# Nanobody variants against a class I SAM-dependent methyltransferase

Target, a class I SAM-dependent methyltransferase: MVTLSPSPEHMPHQQRRIAESFGTDATRYDRTRPHYPRALADAVLDGLDGRRVLDVGIGTGLSALPFRAAGADVVGIEVDERMAEVARSKGFVVETARFEEWDPAGRTFDAVIAGQTWHWVDPDTGARQAARVVRPGGRIALFWNAAEPEPAVASAFARVYRDVDTGLPFTPFATSATTGQDRFLEPAEAGLLRTGDFAPPERLQLAWTATITRQAWLDQVPTNGGHHLIPADQLTLLLNGLGAVVDAHGGTFTMRYTTHATVARRL

Starting nanobody, numbered sequentially along the chain: QLQLVESGGGLVQAGGSMRLSCAASRNIIGFILGWHRQAPGKQRELVAKIDGSSPTYADSVKGRFTISRDNTKNTVYLQMNSLKVEDTAVYYCAALFELTQDAYWGQGTQVTVSS

The two are predicted to dock like this:
Amino acid sequence: MVTLSPSPEHMPHQQRRIAESFGTDATRYDRTRPHYPRALADAVLDGLDGRRVLDVGIGTGLSALPFRAAGADVVGIEVDERMAEVARSKGFVVETARFEEWDPAGRTFDAVIAGQTWHWVDPDTGARQAARVVRPGGRIALFWNAAEPEPAVASAFARVYRDVDTGLPFTPFATSATTGQDRFLEPAEAGLLRTGDFAPPERLQLAWTATITRQAWLDQVPTNGGHHLIPADQLTLLLNGLGAVVDAHGGTFTMRYTTHATVARRL
Amino acid sequence: QLQLVESGGGLVQAGGSMRLSCAASRNIIGFILGWHRQAPGKQRELVAKIDGSSPTYADSVKGRFTISRDNTKNTVYLQMNSLKVEDTAVYYCAALFELTQDAYWGQGTQVTVSS
Repeated sequence: MVTLSPSPEHMPHQQRRIAESFGTDATRYDRTRPHYPRALADAVLDGLDGRRVLDVGIGTGLSALPFRAAGADVVGIEVDERMAEVARSKGFVVETARFEEWDPAGRTFDAVIAGQTWHWVDPDTGARQAARVVRPGGRIALFWNAAEPEPAVASAFARVYRDVDTGLPFTPFATSATTGQDRFLEPAEAGLLRTGDFAPPERLQLAWTATITRQAWLDQVPTNGGHHLIPADQLTLLLNGLGAVVDAHGGTFTMRYTTHATVARRL
Repeated sequence: QLQLVESGGGLVQAGGSMRLSCAASRNIIGFILGWHRQAPGKQRELVAKIDGSSPTYADSVKGRFTISRDNTKNTVYLQMNSLKVEDTAVYYCAALFELTQDAYWGQGTQVTVSS
């Protein structure tokens, strides 16, 4: 008899609760995070002979969706098993691993992609691993969505965060998210260049918008990084204040997204 | 998911020095990093932050504390000199990836300054 993996009912009670919590958190992440534009996938895949794509940090599959829609065969890598299970439920093949330590097993790919991920990856180790698996003439594409509410709403949100003692080390929305892209792009690009295996990267920006409802926004906010540590009473004050801003704006607001990508050809 | 683990806290006499370290589980190159502290009965306050190589300090610690980062070791430091009894607090390491609004805290390390 082969036991391939433990199920929740075979785990200790405490570990089952932890596993169930991860699954719930992954589902909330999936429904609250933005997708990526199809134009991004089209740009990355343009001119490639093949369509085999490795998605580093596939998460719940959001980064991979536009690539699959464009005809790519995607294999995902993800460290978090509960995120990986959500991606698998969408039909993606996902290997649970850290990319830096992942064994490619002799496989090569036409493209390596990473959405909202590469800032977690060691820029030198990750770039060397990518160079190993991207065939000559292929691509690596590293990309992030930057989200910024329309200016009046962003200013009002920042005021709510300043007025509530959240304990966060910063005031969200106090500065433009679209002006800080060098903090994540430059280290990634430098790591690629240091390998000697990639042509100079080229940057791509894609601007797009979404209408965000009060309910969707308040569902998302607690899932933002570090917000789980806000004391419950302060989180309630925060959500009430943010909700009041949306109400004053008519019950919805415009979120301005910029997808920032850096794309490099494998030499 | 970034984990931050502080070390180097403990008991020190007033006028002394201490260095806190914060080890990150992943690379920190693109992050704004900082130290906060919470004294008994007080609210948590920012002590120092560093954006790239550009530090900023609370007035109460300027000239006495120095924040630095070593990206090759995924570590941020707080050098604390000329310590005062008022510096007694739990010190927390913090990291921010501003693009995604992801912020992370360490679990804290106690610093006790005795006279």

All structures and binding effects here are computational predictions, and none is an experimental measurement.

## Phe97Thr

Phe97, in the binder's CDR3, rests against target His119 and Phe184. Replacing it with threonine is predicted to be tolerated, with about the same result, and the starting sequence remains the working design. Thr97 keeps the Phe184 contact but no longer reaches His119, which suggests that an aromatic ring is not essential here.

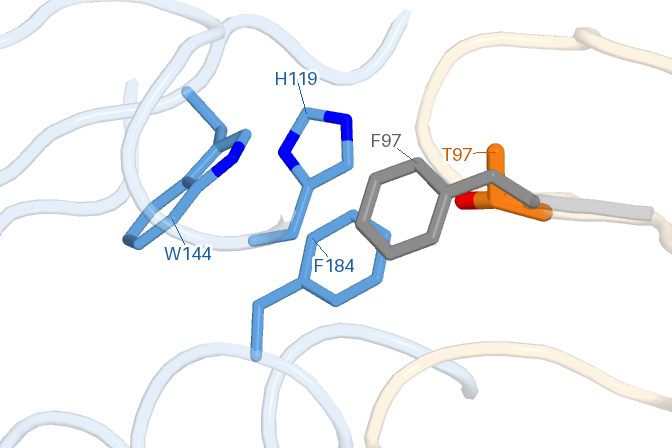
Phe97Thr, with the old side chain in gray, the new one in orange, and target His119, Trp144 and Phe184 in blue. These views use one predicted model apiece and draw its polar contacts as dashes; the discussion ignores those that don't recur across predictions.

## Gly30Ala

Gly30 in CDR1 only grazes target Arg183. The alanine variant comes out ahead in the prediction and becomes the working design. Its methyl group meets target Phe184, so the gain may come from a small hydrophobic contact, from a less flexible loop, or from both.

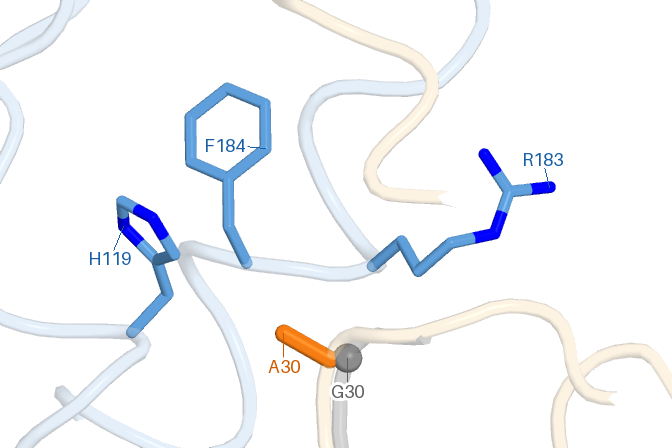
Gly30Ala beside target His119, Arg183 and Phe184.

## Phe97Gly

In the working design, binder Phe97 touches target His119, Trp144 and Phe184. Removing its side chain is predicted to be severely damaging, and phenylalanine stays.

Gly97 makes no lasting contact, and the binder shifts on the target. Binder Lys49 picks up target Phe170, but CDR1 loses the hydrogen bond from Asn27 to the target Val121 backbone, along with the contacts of Phe31 and Ile32 with target His119 and Arg183, respectively. Since threonine is tolerated, glycine may leave CDR3 too flexible or too hollow to hold the binder in position.

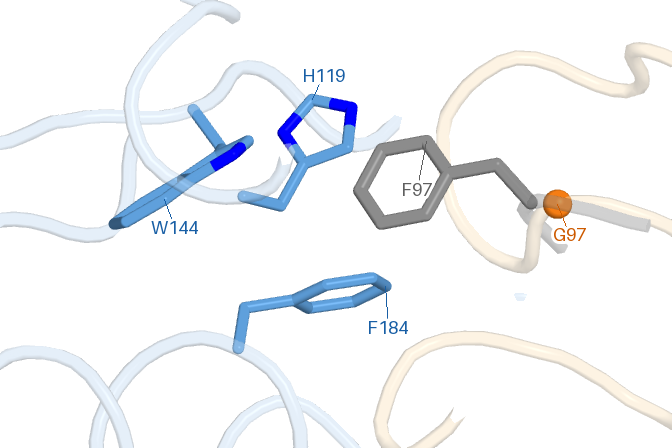
Phe97Gly with target His119, Trp144 and Phe184.

## Ala103Asn

Ala103 in CDR3 lies against target Pro169 and shares a backbone hydrogen bond with target Gly225. Mutation to asparagine is predicted to strengthen binding and is carried forward with Ala30.

Asn103 spans target Leu168, Pro169 and Phe170 and hydrogen-bonds to the Phe170 backbone, while its main chain pairs with both Gly225 and Gly226. In the framework, Arg44 gains a hydrogen bond to the target Gly167 backbone as Trp105 loses its hold on that residue. A small amide plausibly suits the exposed backbone of this target loop, at least in this sequence background.

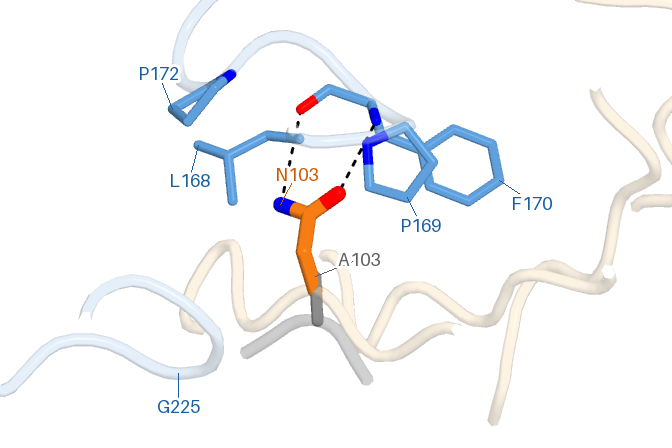
Ala103Asn among target Leu168, Pro169, Phe170, Pro172 and Gly225.

## Phe31Ala

Phe31 in CDR1 sets its ring against target His119 and Trp120. The variant with alanine here outperforms the working design in silico and replaces it.

Ala31 has no stable contact of its own, but CDR3 adjusts. Binder Phe97 trades target Trp144 for Trp120, Leu99 trades target Asn145 for Gln181, and Thr100 reaches target Phe184. Binder Arg26 also ceases to lie near the similarly charged target Arg98. The bulky ring may have been preventing its neighbors from settling into a better fit.

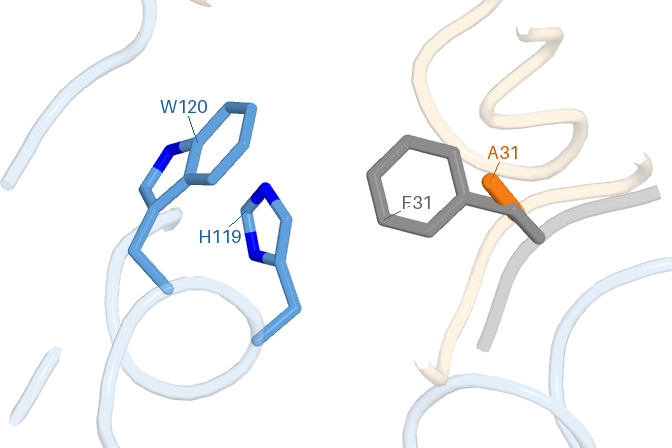
Phe31Ala next to target His119 and Trp120.

## Asn27Asp

Asn27 in CDR1 contacts target Trp120 and hydrogen-bonds to the backbone of target Val121. Aspartate, similar in shape but negatively charged, is predicted to weaken binding greatly and is not kept. Asp27 still touches Trp120, but the hydrogen bond disappears and the binder changes position. A likely cause is that the carboxylate is poorly accommodated near the target's backbone carbonyls and Asp122.

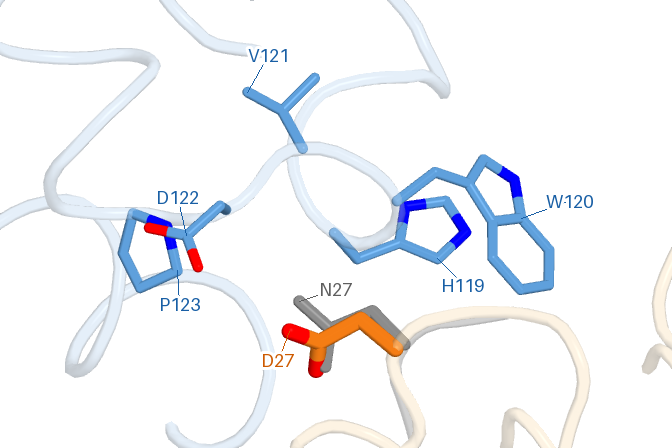
Asn27Asp with target His119, Trp120, Val121, Asp122 and Pro123.

## Asn103Ala

Binder Asn103 now touches target Leu168, Pro169 and Phe170, with backbone hydrogen bonds to Gly225 and Gly226. Returning it to alanine comes out about level in the prediction, so the working design keeps asparagine.

Ala103 retains Pro169, Phe170 and the bond to Gly226. Binder Gln101 gains target Phe170, while His36 loses target Pro169 and Glu98 loses its hydrogen bond to target Thr175. The earlier advantage of asparagine seems to depend on context, since it is not evident with Ala31 present.

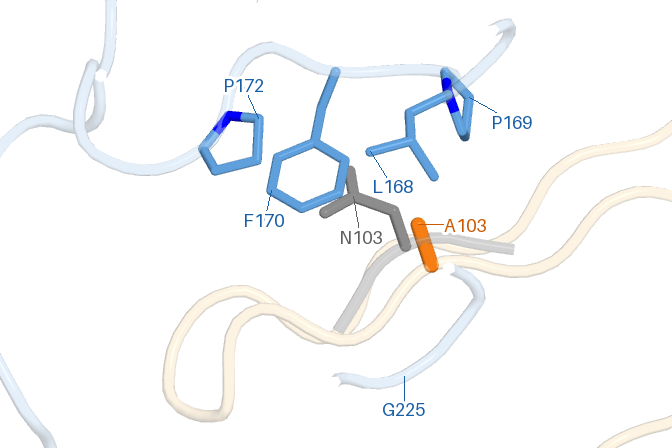
Asn103Ala beside target Leu168, Pro169, Phe170, Pro172 and Gly225.

## Phe97Leu

Binder Phe97 sits among target His119, Trp120 and Phe184. The variant with leucine, hydrophobic but not aromatic, is far inferior by the score and is set aside.

Leu97 touches the same residues. Elsewhere, binder Thr100 loses target Phe184, Ala30 gains target Arg183, and Arg26 again approaches target Arg98. Leucine's shape may disturb the surrounding fit, but the contacts do not clearly explain why it fares so poorly when threonine is tolerated in the starting design.

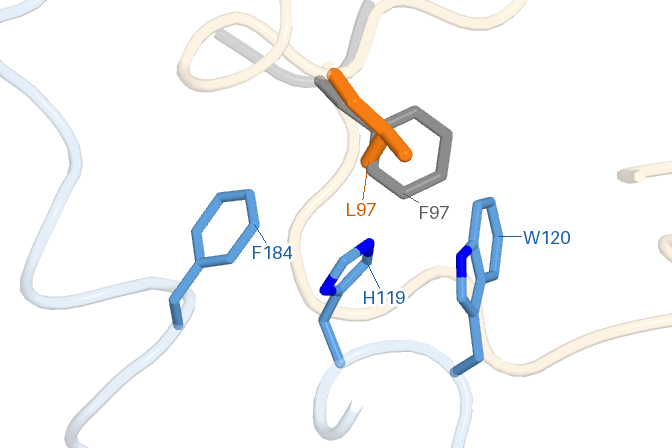
Phe97Leu against target His119, Trp120 and Phe184.

## Asn27Trp

Tryptophan replaces binder Asn27, which touches target Trp120 and bonds to the Val121 backbone. This variant underperforms in silico, and asparagine is retained. Trp27 spreads across target Trp120, Val121, Asp122 and Pro123 without making the hydrogen bond. The broader contact may be outweighed by crowding or by covering polar groups with a large ring.

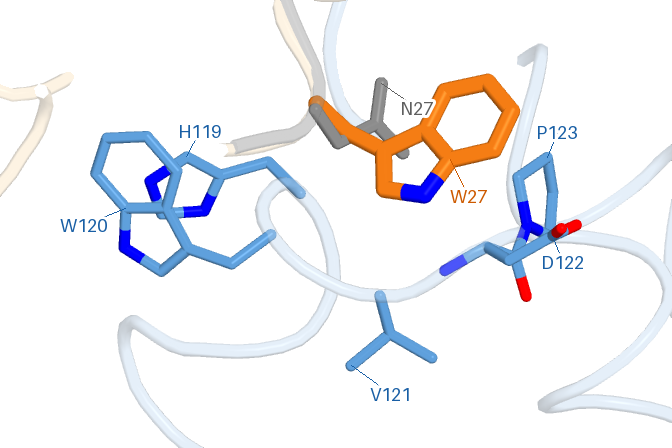
Asn27Trp alongside target His119, Trp120, Val121, Asp122 and Pro123.

## Ile29Val

Ile29 in CDR1 leans on target Pro187. Shortening it by one carbon to valine is predicted to be damaging, so isoleucine stays. Val29 still reaches Pro187, leaving no lost partner to explain the result, although the longer side chain may cover the proline ring more snugly.

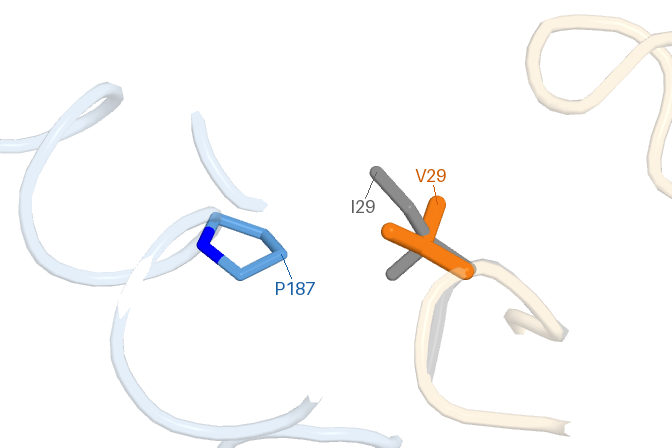
Ile29Val next to target Pro187.

## Ala30Gly

Binder Ala30 places its methyl group on target Phe184. Reverting to glycine comes out far behind in the prediction and is not carried forward. Gly30 only brushes target Arg183 and Phe184, and binder Arg26 moves close to target Arg98. This supports the idea that the methyl group fills a small space and steadies CDR1.

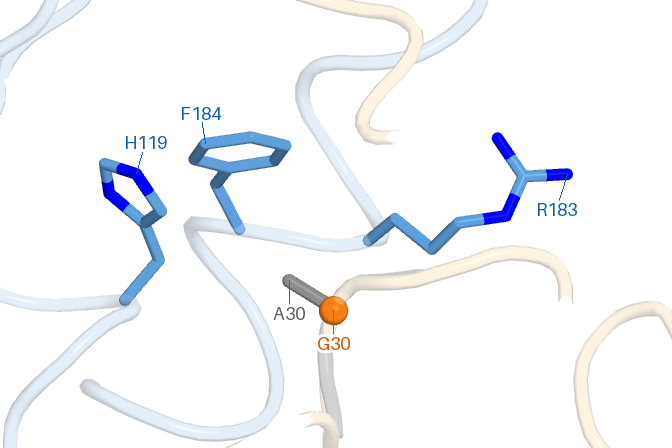
Ala30Gly with target His119, Arg183 and Phe184.

## Asn27Val

Binder Asn27, in contact with target Trp120 and bonded to the Val121 backbone, becomes a small, nonpolar valine. The mutation is predicted to be tolerated with no clear gain, and the working design is unchanged. Val27 touches target Trp120 and Asp122. The hydrogen bond therefore appears replaceable, which points to charge and bulk as the likelier problems with aspartate and tryptophan.

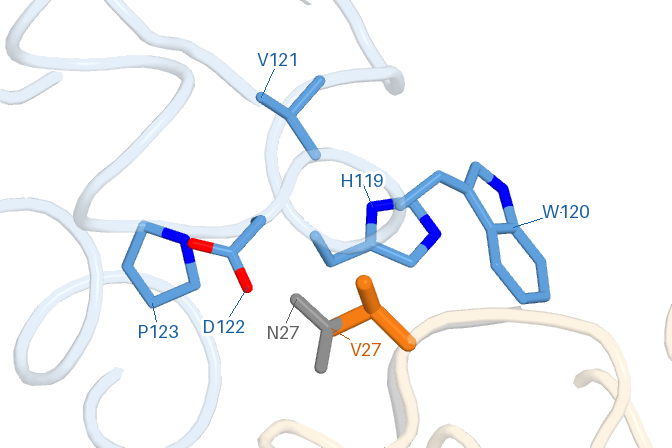
Asn27Val near target His119, Trp120, Val121, Asp122 and Pro123.

## Ala30Pro

Proline takes the place of binder Ala30, which rests on target Phe184. The mutation is predicted to weaken binding sharply, so alanine remains. Pro30 keeps Phe184 and adds target His119 and Arg183, so missing contacts are not an evident cause. Its ring may crowd the site or force an unsuitable backbone shape on CDR1.

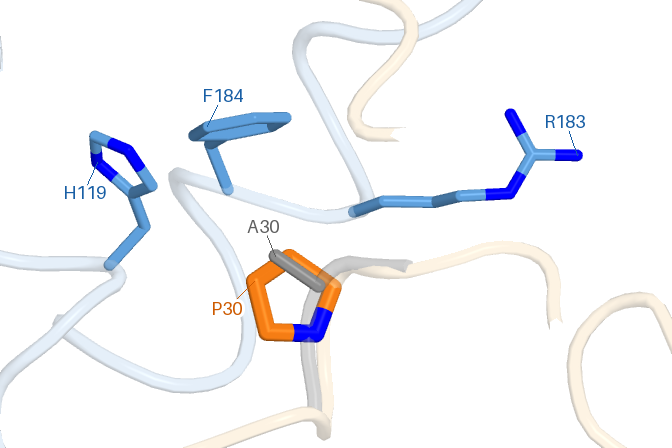
Ala30Pro among target His119, Arg183 and Phe184.

## Asn103Ser

Binder Asn103 lies along target Leu168, Pro169 and Phe170 and pairs through its backbone with Gly225 and Gly226. The smaller, still polar serine is roughly equivalent by the score and is not adopted. Ser103 keeps all these partners except Leu168, while binder His36 loses its hydrogen bond to the target Pro169 backbone. A compact residue seems sufficient at this position.

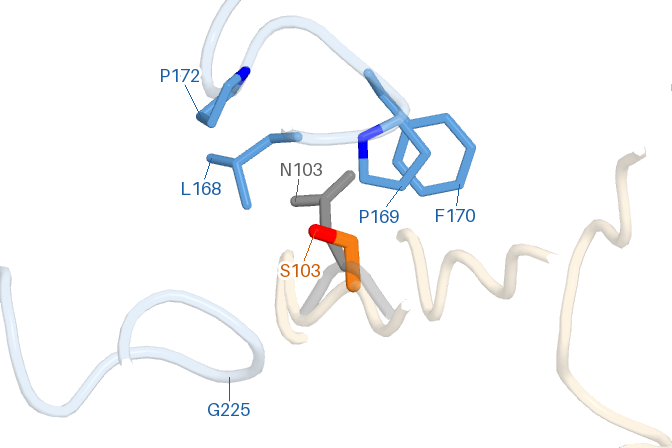
Asn103Ser with target Leu168, Pro169, Phe170, Pro172 and Gly225.

## Asn103Leu

Leucine puts a nonpolar branch in place of the amide of binder Asn103, which bridges the target's Leu168–Phe170 and Gly225–Gly226 stretches. The variant comes out behind in the prediction and is dropped.

Leu103 keeps Pro169, Phe170 and the backbone bond to Gly226. Binder His36 and Glu98 lose their hydrogen bonds to target Pro169 and Thr175, respectively, and Ala94 loses contact with target Pro169. Alanine at position 103 incurs similar losses without a penalty, so leucine's nonpolar bulk may be what matters.

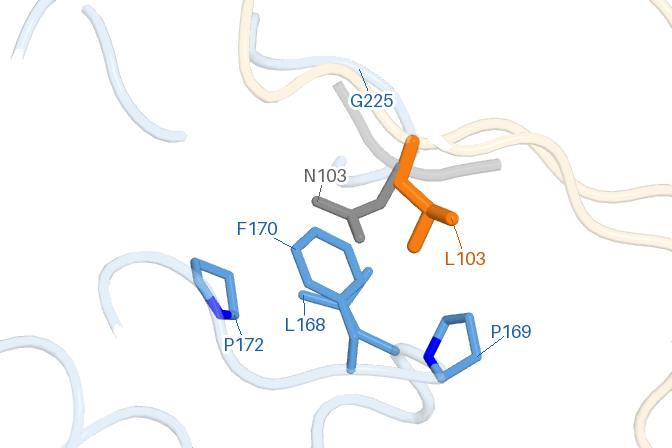
Asn103Leu beside target Leu168, Pro169, Phe170, Pro172 and Gly225.

## Glu98Pro

Glu98 in CDR3 forms a salt bridge with target Arg183 and a hydrogen bond with target Thr175. The proline variant underperforms by a wide margin in silico, and glutamate stays. Pro98 makes neither interaction and only skims target Ala177, Gly180 and Phe184, while binder Gln1 gains a contact with target Phe22. Losing the polar interactions is a likely cause, though proline's backbone constraint may also contribute.

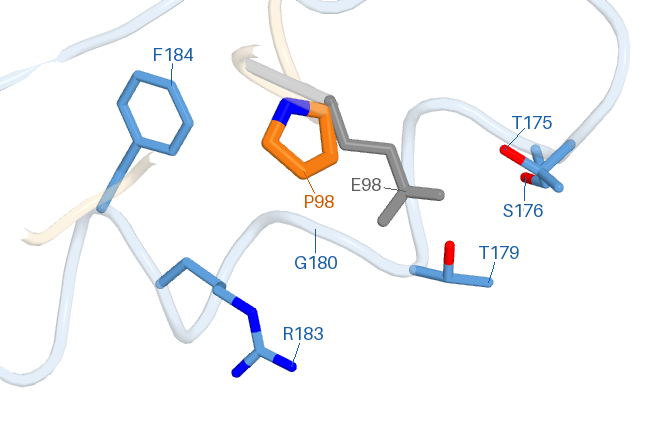
Glu98Pro with target Thr175, Ser176, Thr179, Gly180, Arg183 and Phe184.

## The resulting design

The best design in the series carries Gly30Ala, Phe31Ala and Ala103Asn. It is far superior to the start by the score, and its interface is predicted with confidence.

Final sequence: QLQLVESGGGLVQAGGSMRLSCAASRNIIAAILGWHRQAPGKQRELVAKIDGSSPTYADSVKGRFTISRDNTKNTVYLQMNSLKVEDTAVYYCAALFELTQDNYWGQGTQVTVSS

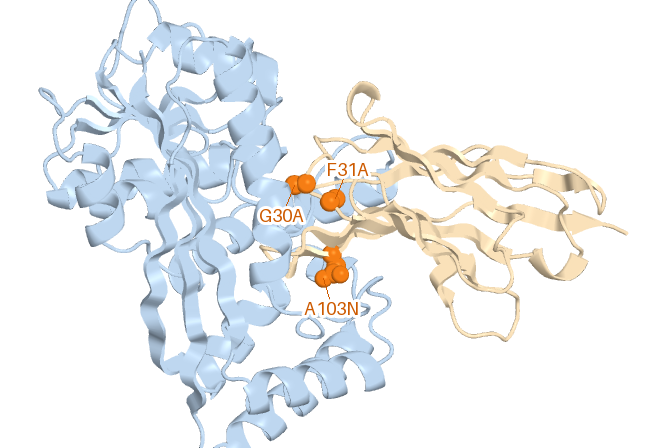
The whole final complex, with the target in pale blue, the binder in pale orange, and the side chains that differ from the start as orange spheres.

## What this target wants from a binder

The predictions favor a closely fitted, largely hydrophobic surface against target His119, Trp120, Phe184 and Pro187. In CDR1, they prefer isoleucine to valine at position 29, alanine to glycine or proline at 30, and alanine to phenylalanine at 31. Position 27 suits a modest, uncharged residue such as asparagine or valine. In CDR3, they favor keeping Phe97: threonine is tolerated in the starting background, but glycine and leucine are heavily penalized.

The predictions also favor keeping binder Glu98 opposite target Arg183 and Thr175, although proline is the only alternative tried. At binder position 103, asparagine, serine and alanine all serve in the final background, touching target Pro169 and Phe170 and pairing with the Gly226 backbone. The modelled interface includes further contacts that no variant tests, among them binder Asp51 with target Arg183, Leu99 with target Trp144 and Phe184, and Trp105 with target Gly167 and Pro169.

The mutations to avoid, by these predictions, are aspartate or tryptophan at binder position 27, valine at 29, glycine or proline at 30, glycine or leucine at 97, proline at 98, and leucine at 103. A side chain's fit appears to matter more than how many target residues it touches.